Q: What chemical problem does this site pose?

A: The target, an ABM domain-containing protein from Pseudomonadota, mixes hydrophobic side chains with charged ones and exposed backbone. A minibinder must cover the greasy parts without leaving polar groups buried and unpaired. All structures and outcomes here come from computer models, not measurements.

Q: The target sequence is: MFLLLAELNAAPSATREVENILKGLVEVARSESGNLAYAVHRQQESATAFVLYELYRDRAACNEHLASTPVQQALKRFEHLLAAPPRIVFCDTVAAAGVG

The starting binder, our first reference, is: EEEEEEEEEEEDIEIAYILFDLIYNILKRAEKARNLSKEEAEEILEIVEEFFREILRIIRRAKRRGNRRRVSWFRFYYELAADFFEDFKREYLQ

A model of the two together, with the target as the first chain:
Amino acid sequence: MFLLLAELNAAPSATREVENILKGLVEVARSESGNLAYAVHRQQESATAFVLYELYRDRAACNEHLASTPVQQALKRFEHLLAAPPRIVFCDTVAAAGVG
Amino acid sequence: EEEEEEEEEEEDIEIAYILFDLIYNILKRAEKARNLSKEEAEEILEIVEEFFREILRIIRRAKRRGNRRRVSWFRFYYELAADFFEDFKREYLQ
């Protein structure tokens, strides 16, 4: 499996709009057969920070998601709403439980 | 002079988004084709590399203008597209 882990920091006035966009991306992921999990989290210690846990069958499925129109449009909107570009870490899964 | 710089920056931004979109569409279609010859893959490599070079020129101009936010976002998009391109190269050119 292939993990995309992302950290997004909204501008203070934009947190709700960022959250709404991310909820929309969860719905996009529901229709993607290569997505195994898509979870959006608020950081406990930051009012403006989100952590995205995106698990894919393989790198190709992740690439397909990132290249999709909804995601590309969301990134352009994020330019006006985030304090800085997302920080992304790509990982190969070593072991997992509860995913499938 | 100030008007010319603003017009150049607006054109640079528009061109960069077009180039990123082209890179993603080319690589996405190439990945789905699955039967590219080595020669076809090398042609795609040349085209996509030229797009990356043009994007780098645009980023350098934005840096010279002092537009740090534009630089950070275009570098972010560049790195994402480059990661996808490296995956393509591993599959077809190695």

What does changing binder asparagine 25 to lysine do?

A: Asn25, in helix 1, has no lasting contact with the target. Predicted affinity is essentially unchanged. Lysine finds no partner either, so the reference stays.

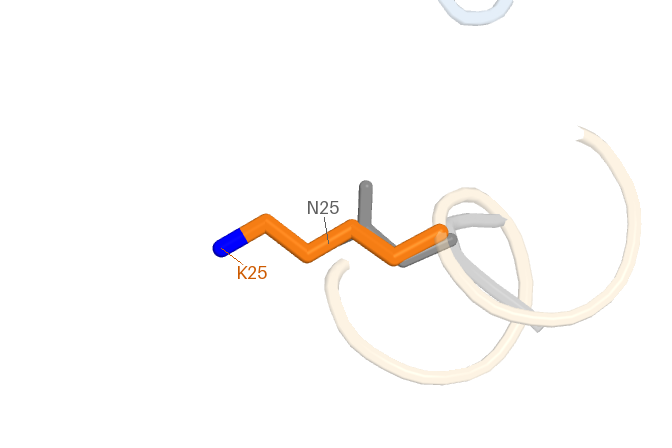
Asparagine 25 to lysine, with the old side chain gray and the new orange; target residues, blue in the close-ups, are too distant to appear. The close-ups each come from a single predicted structure, whose polar contacts are dashed; a bond that most other predictions lack is treated as absent in the text.

Q: And tyrosine 17 to histidine?

A: This helix 1 tyrosine lies against target Lys76 and Glu79, hydrogen bonding to the latter. The substitution is predicted to be harmless, but is not kept. Histidine retains the Lys76 contact and the hydrogen bond, which may be all the position needs.

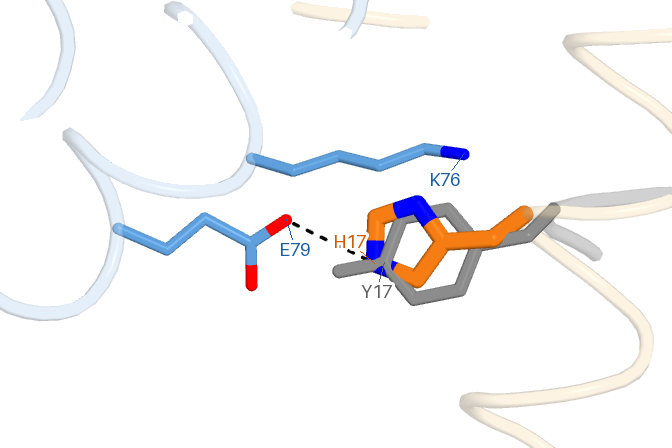
Tyrosine 17 to histidine, beside target Lys76 and Glu79.

Q: What about phenylalanine 84 to tyrosine, in helix 3?

A: Phe84 rests on target Asn63. The variant scores level with the reference and is set aside. Tyrosine also reaches target Ala67, but its hydroxyl gains no hydrogen bond.

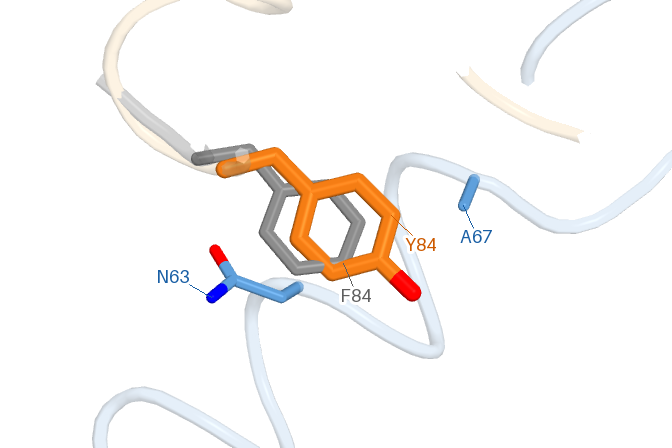
Phenylalanine 84 to tyrosine, with target Asn63 and Ala67.

Q: How do tyrosine 24 to methionine and glutamate 31 to glutamine fare together?

A: In helix 1, Tyr24 contacts target Ala67 and Gln72, while Glu31 only grazes target Ala60. Predicted affinity rises, and this variant becomes the reference. Met24 settles against target Leu66 and Ala67, and Gln31 hydrogen bonds to target Asn63 and the Ala60 backbone. Binder Phe20, Asp21 and Asn25 gain contacts too. Flexible methionine may fit better, and glutamine can donate hydrogen bonds where glutamate cannot, but neither substitution can be credited alone.

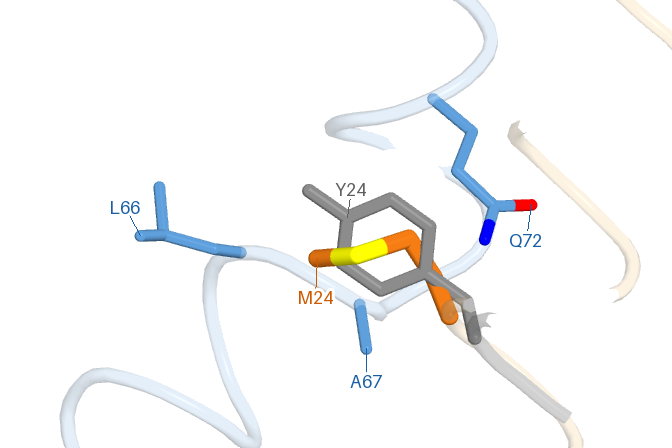
Tyrosine 24 to methionine, near target Leu66, Ala67 and Gln72.

Q: Next is aspartate 87 to tyrosine.

A: Asp87, in helix 3, touches target Arg59 and hydrogen bonds to target Asn63. The prediction hardly moves, so aspartate stays. Tyrosine gives up the bond but lies against target Arg59 and Ala60, perhaps an even trade.

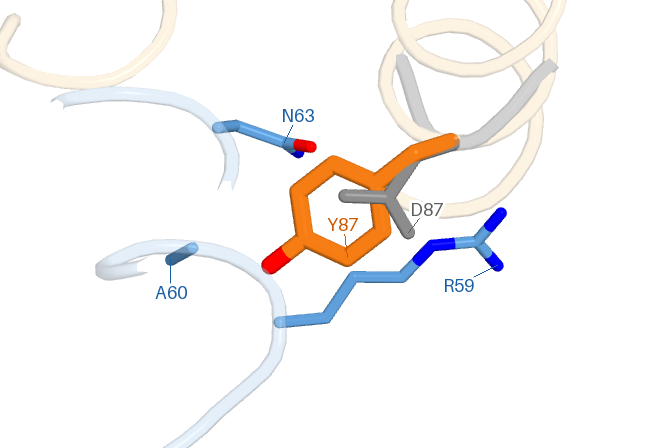
Aspartate 87 to tyrosine, with target Arg59, Ala60 and Asn63.

Q: And tyrosine 77 to leucine?

A: This helix 3 tyrosine leans on target Leu75 and hydrogen bonds to its backbone. Leucine comes out ahead in the prediction and is carried forward. It merely brushes Leu75, though binder Tyr17 gains contact with target Glu79. The contacts do not readily explain the gain; a smaller side chain may relieve crowding.

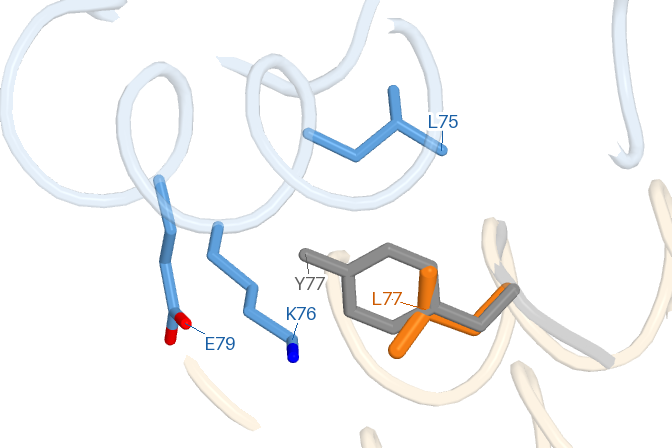
Tyrosine 77 to leucine, near target Leu75, Lys76 and Glu79.

Q: What happens with aspartate 83 to asparagine?

A: Asp83, in helix 3, forms a salt bridge with target Arg59 and touches target Phe90. Predicted affinity decreases, and aspartate is retained. The neutral amide keeps the Phe90 contact but loses the bridge, and several polar contacts from helix 1 disappear too, so charge may not be the whole explanation.

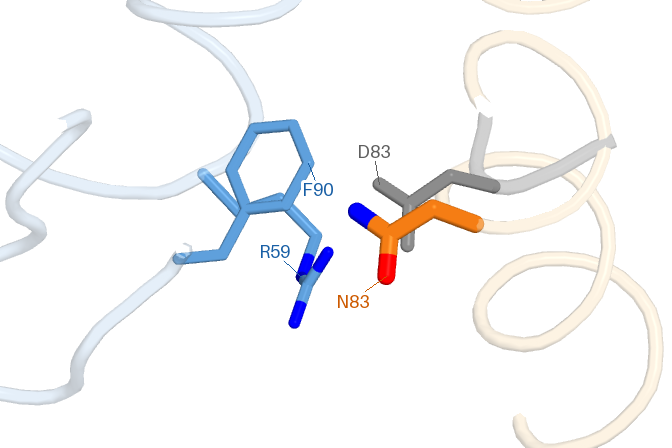
Aspartate 83 to asparagine, beside target Arg59 and Phe90.

Q: How about arginine 69 to tyrosine?

A: From helix 3, Arg69 hydrogen bonds to the backbone of target Glu79, Leu82 and Ala83. The score is about the same, leaving the reference in place. Tyrosine keeps the Glu79 and Leu82 bonds and contacts target Ala84, suggesting that positive charge is dispensable here.

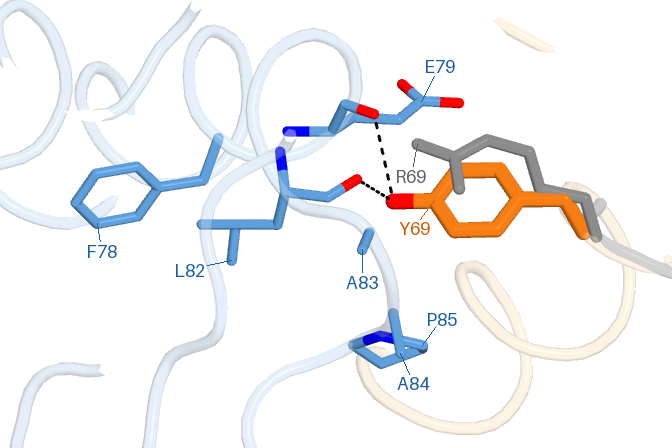
Arginine 69 to tyrosine, along target Phe78, Glu79 and Leu82 through Pro85.

Q: And tryptophan 73 to tyrosine?

A: Trp73, in helix 3, spreads across target Phe78, Glu79, Leu82, Ala84, Pro85 and Pro86. The variant is superior by the score and becomes the reference. Tyrosine covers less, keeping Phe78, Glu79 and Pro85, but hydrogen bonds to the target Leu75 backbone, as binder Tyr77 once did. Binder Leu77 now sits more firmly on Leu75. A smaller ring with a satisfied hydroxyl plausibly fits better.

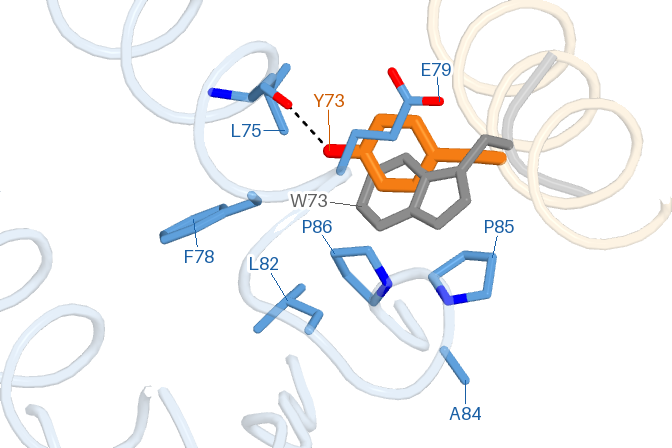
Tryptophan 73 to tyrosine, among target Leu75, Phe78, Glu79, Leu82, Ala84, Pro85 and Pro86.

Q: What does leucine 77 to isoleucine do?

A: Leu77 rests on target Leu75. Predicted affinity falls sharply, so leucine stays. Isoleucine still touches Leu75, but binder Phe20 loses that contact and binder Tyr17 loses its bond to target Glu79. Branching next to the backbone may disturb how the binder's helices sit together.

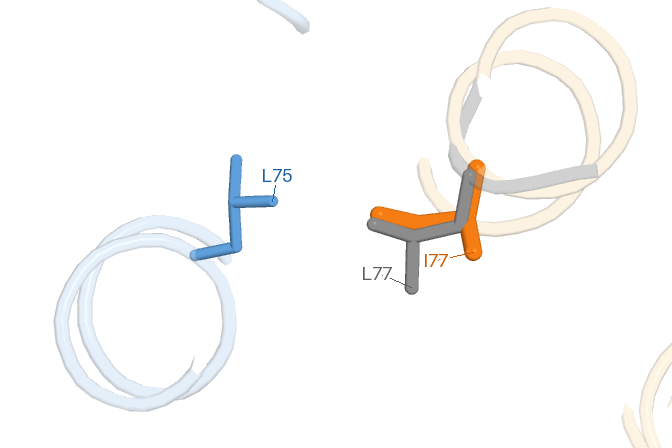
Leucine 77 to isoleucine, against target Leu75.

Q: And lysine 28 to valine, in helix 1?

A: Lys28 lies across target Glu64 and Ala67. This is predicted to be harmless, though it is not adopted. Valine keeps only the Glu64 contact. Lysine forms no salt bridge there, which may be why its charge is not missed.

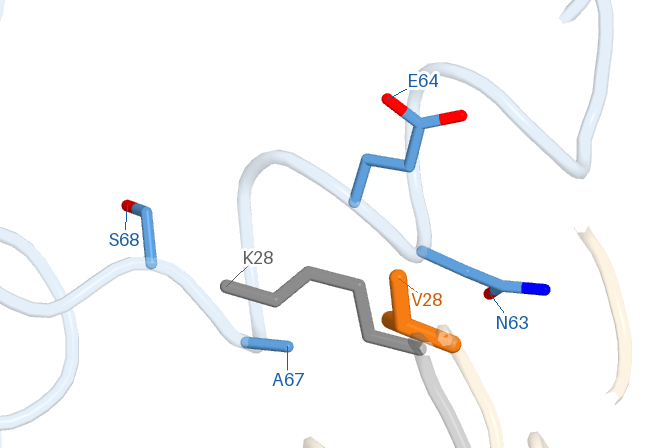
Lysine 28 to valine, near target Asn63, Glu64, Ala67 and Ser68.

Q: What about asparagine 25 to lysine on the present reference?

A: Asn25 now hydrogen bonds to target Gln72. Again the prediction shows no real difference, and asparagine remains. Lysine bonds instead to target Thr69 and the Ala67 backbone, apparently an equal exchange.

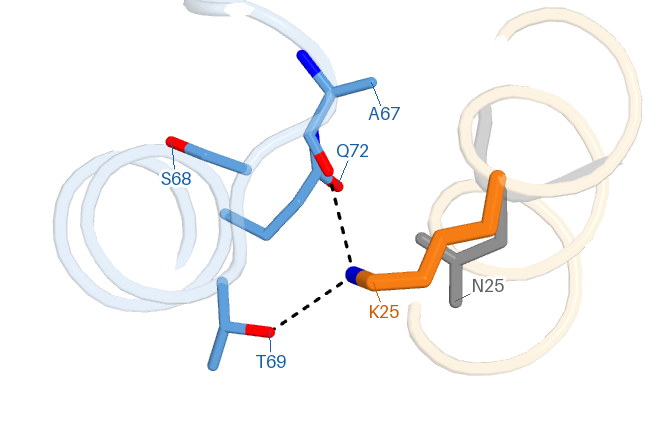
Asparagine 25 to lysine, with target Ala67, Ser68, Thr69 and Gln72.

Q: And aspartate 87 to tyrosine on this reference?

A: Asp87 still touches target Arg59 and bonds to target Asn63. This time the variant comes out far behind in the prediction and is dropped. Tyrosine contacts only Arg59, without the Ala60 contact that may have compensated earlier, and binder Asp21 and Asn25 lose hold of target Gln72. Tolerance for the ring seems to depend on the rest of the binder.

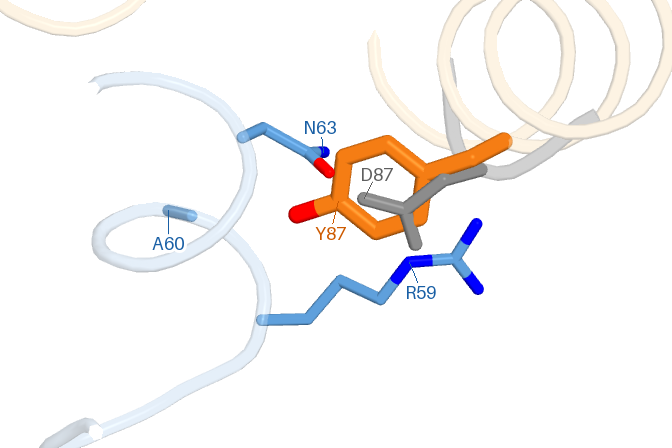
Aspartate 87 to tyrosine, beside target Arg59, Ala60 and Asn63.

Q: How does serine 72 to arginine fare?

A: Ser72, in helix 3, just skims target Pro85. The substitution is predicted to be very harmful and is discarded. Arginine makes fuller contact with Pro85, but binder Tyr17, Phe20 and Asp21 lose interactions. Its bulk may shift the whole binder.

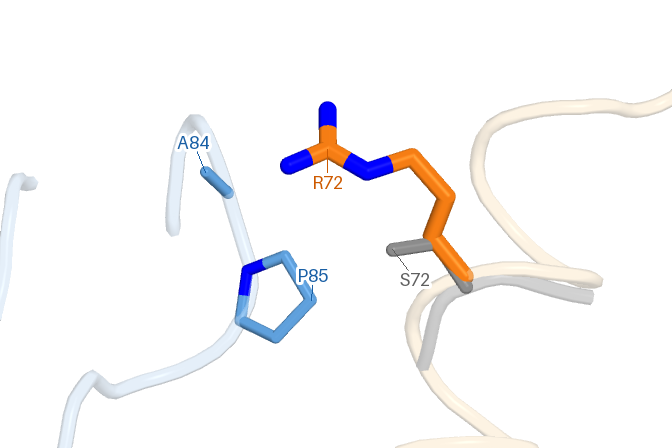
Serine 72 to arginine, next to target Ala84 and Pro85.

Q: And aspartate 21 to glutamate?

A: Asp21, in helix 1, touches target Gln72. Predicted affinity holds steady, as does the reference. Glutamate has the same charge and contact, so the extra length seems unimportant.

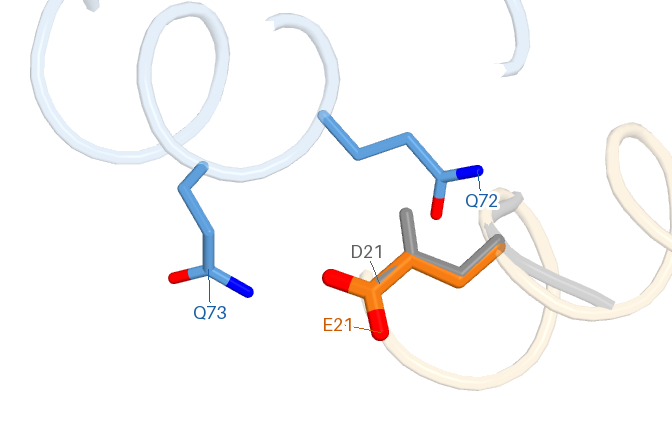
Aspartate 21 to glutamate, near target Gln72 and Gln73.

Q: What about aspartate 83 to serine with phenylalanine 84 to methionine?

A: Asp83 pairs with target Arg59 and touches target Phe90, while Phe84 rests on target Asn63. The variant ties by the score and is not kept. Serine scarcely reaches its predecessor's partners, and methionine contacts target Asn63 and Ala67. Either methionine compensates or the salt bridge matters less than the asparagine variant suggests.

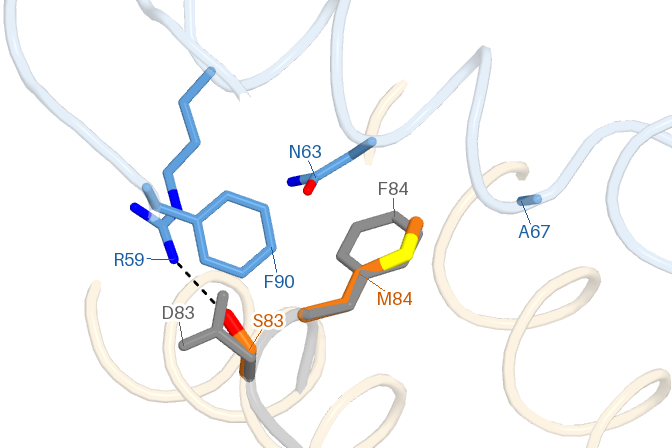
Aspartate 83 to serine and phenylalanine 84 to methionine, with target Arg59, Asn63, Ala67 and Phe90.

Q: Which design is best overall?

A: The one carrying Met24, Gln31, Tyr73 and Leu77. It is far superior to the start by the score, and its interface is predicted with confidence.

Its sequence is: EEEEEEEEEEEDIEIAYILFDLIMNILKRAQKARNLSKEEAEEILEIVEEFFREILRIIRRAKRRGNRRRVSYFRFLYELAADFFEDFKREYLQ

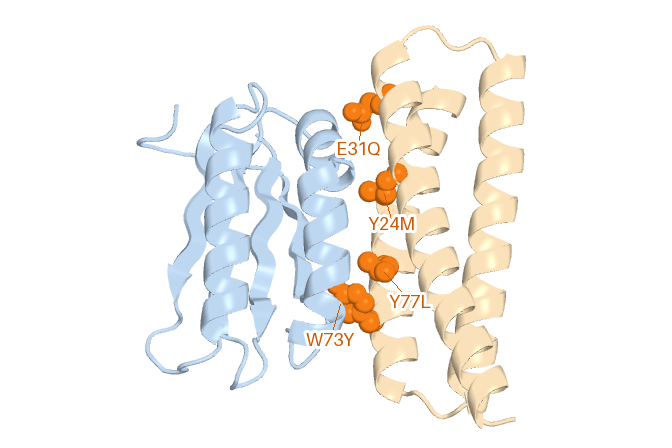
The final complex, with the target pale blue, the binder pale orange and the changed side chains as orange spheres.

Q: So what does this target want from a binder?

A: The predictions favor a hydrophobic center, with binder Phe20, Phe76 and Leu77 around target Leu75, and binder Met24 on target Leu66 and Ala67. Beside it, binder position 73 does better with a tyrosine that bonds to the target backbone than with tryptophan.

Around that center, the best model uses polar partners: binder Tyr17 and Arg70 for target Glu79, binder Arg69 for exposed backbone, binder Gln31 and Asp87 for target Asn63, and binder Asp83 for target Arg59. Binder positions 17, 21, 25, 28, 69 and 84 each tolerate an alternative.

The predictions argue against arginine in place of the small serine at binder position 72, isoleucine at 77, asparagine at 83 and, in the best design, tyrosine at 87. Throughout, they favor a side chain that fits with its neighbors over one that simply touches more of the target.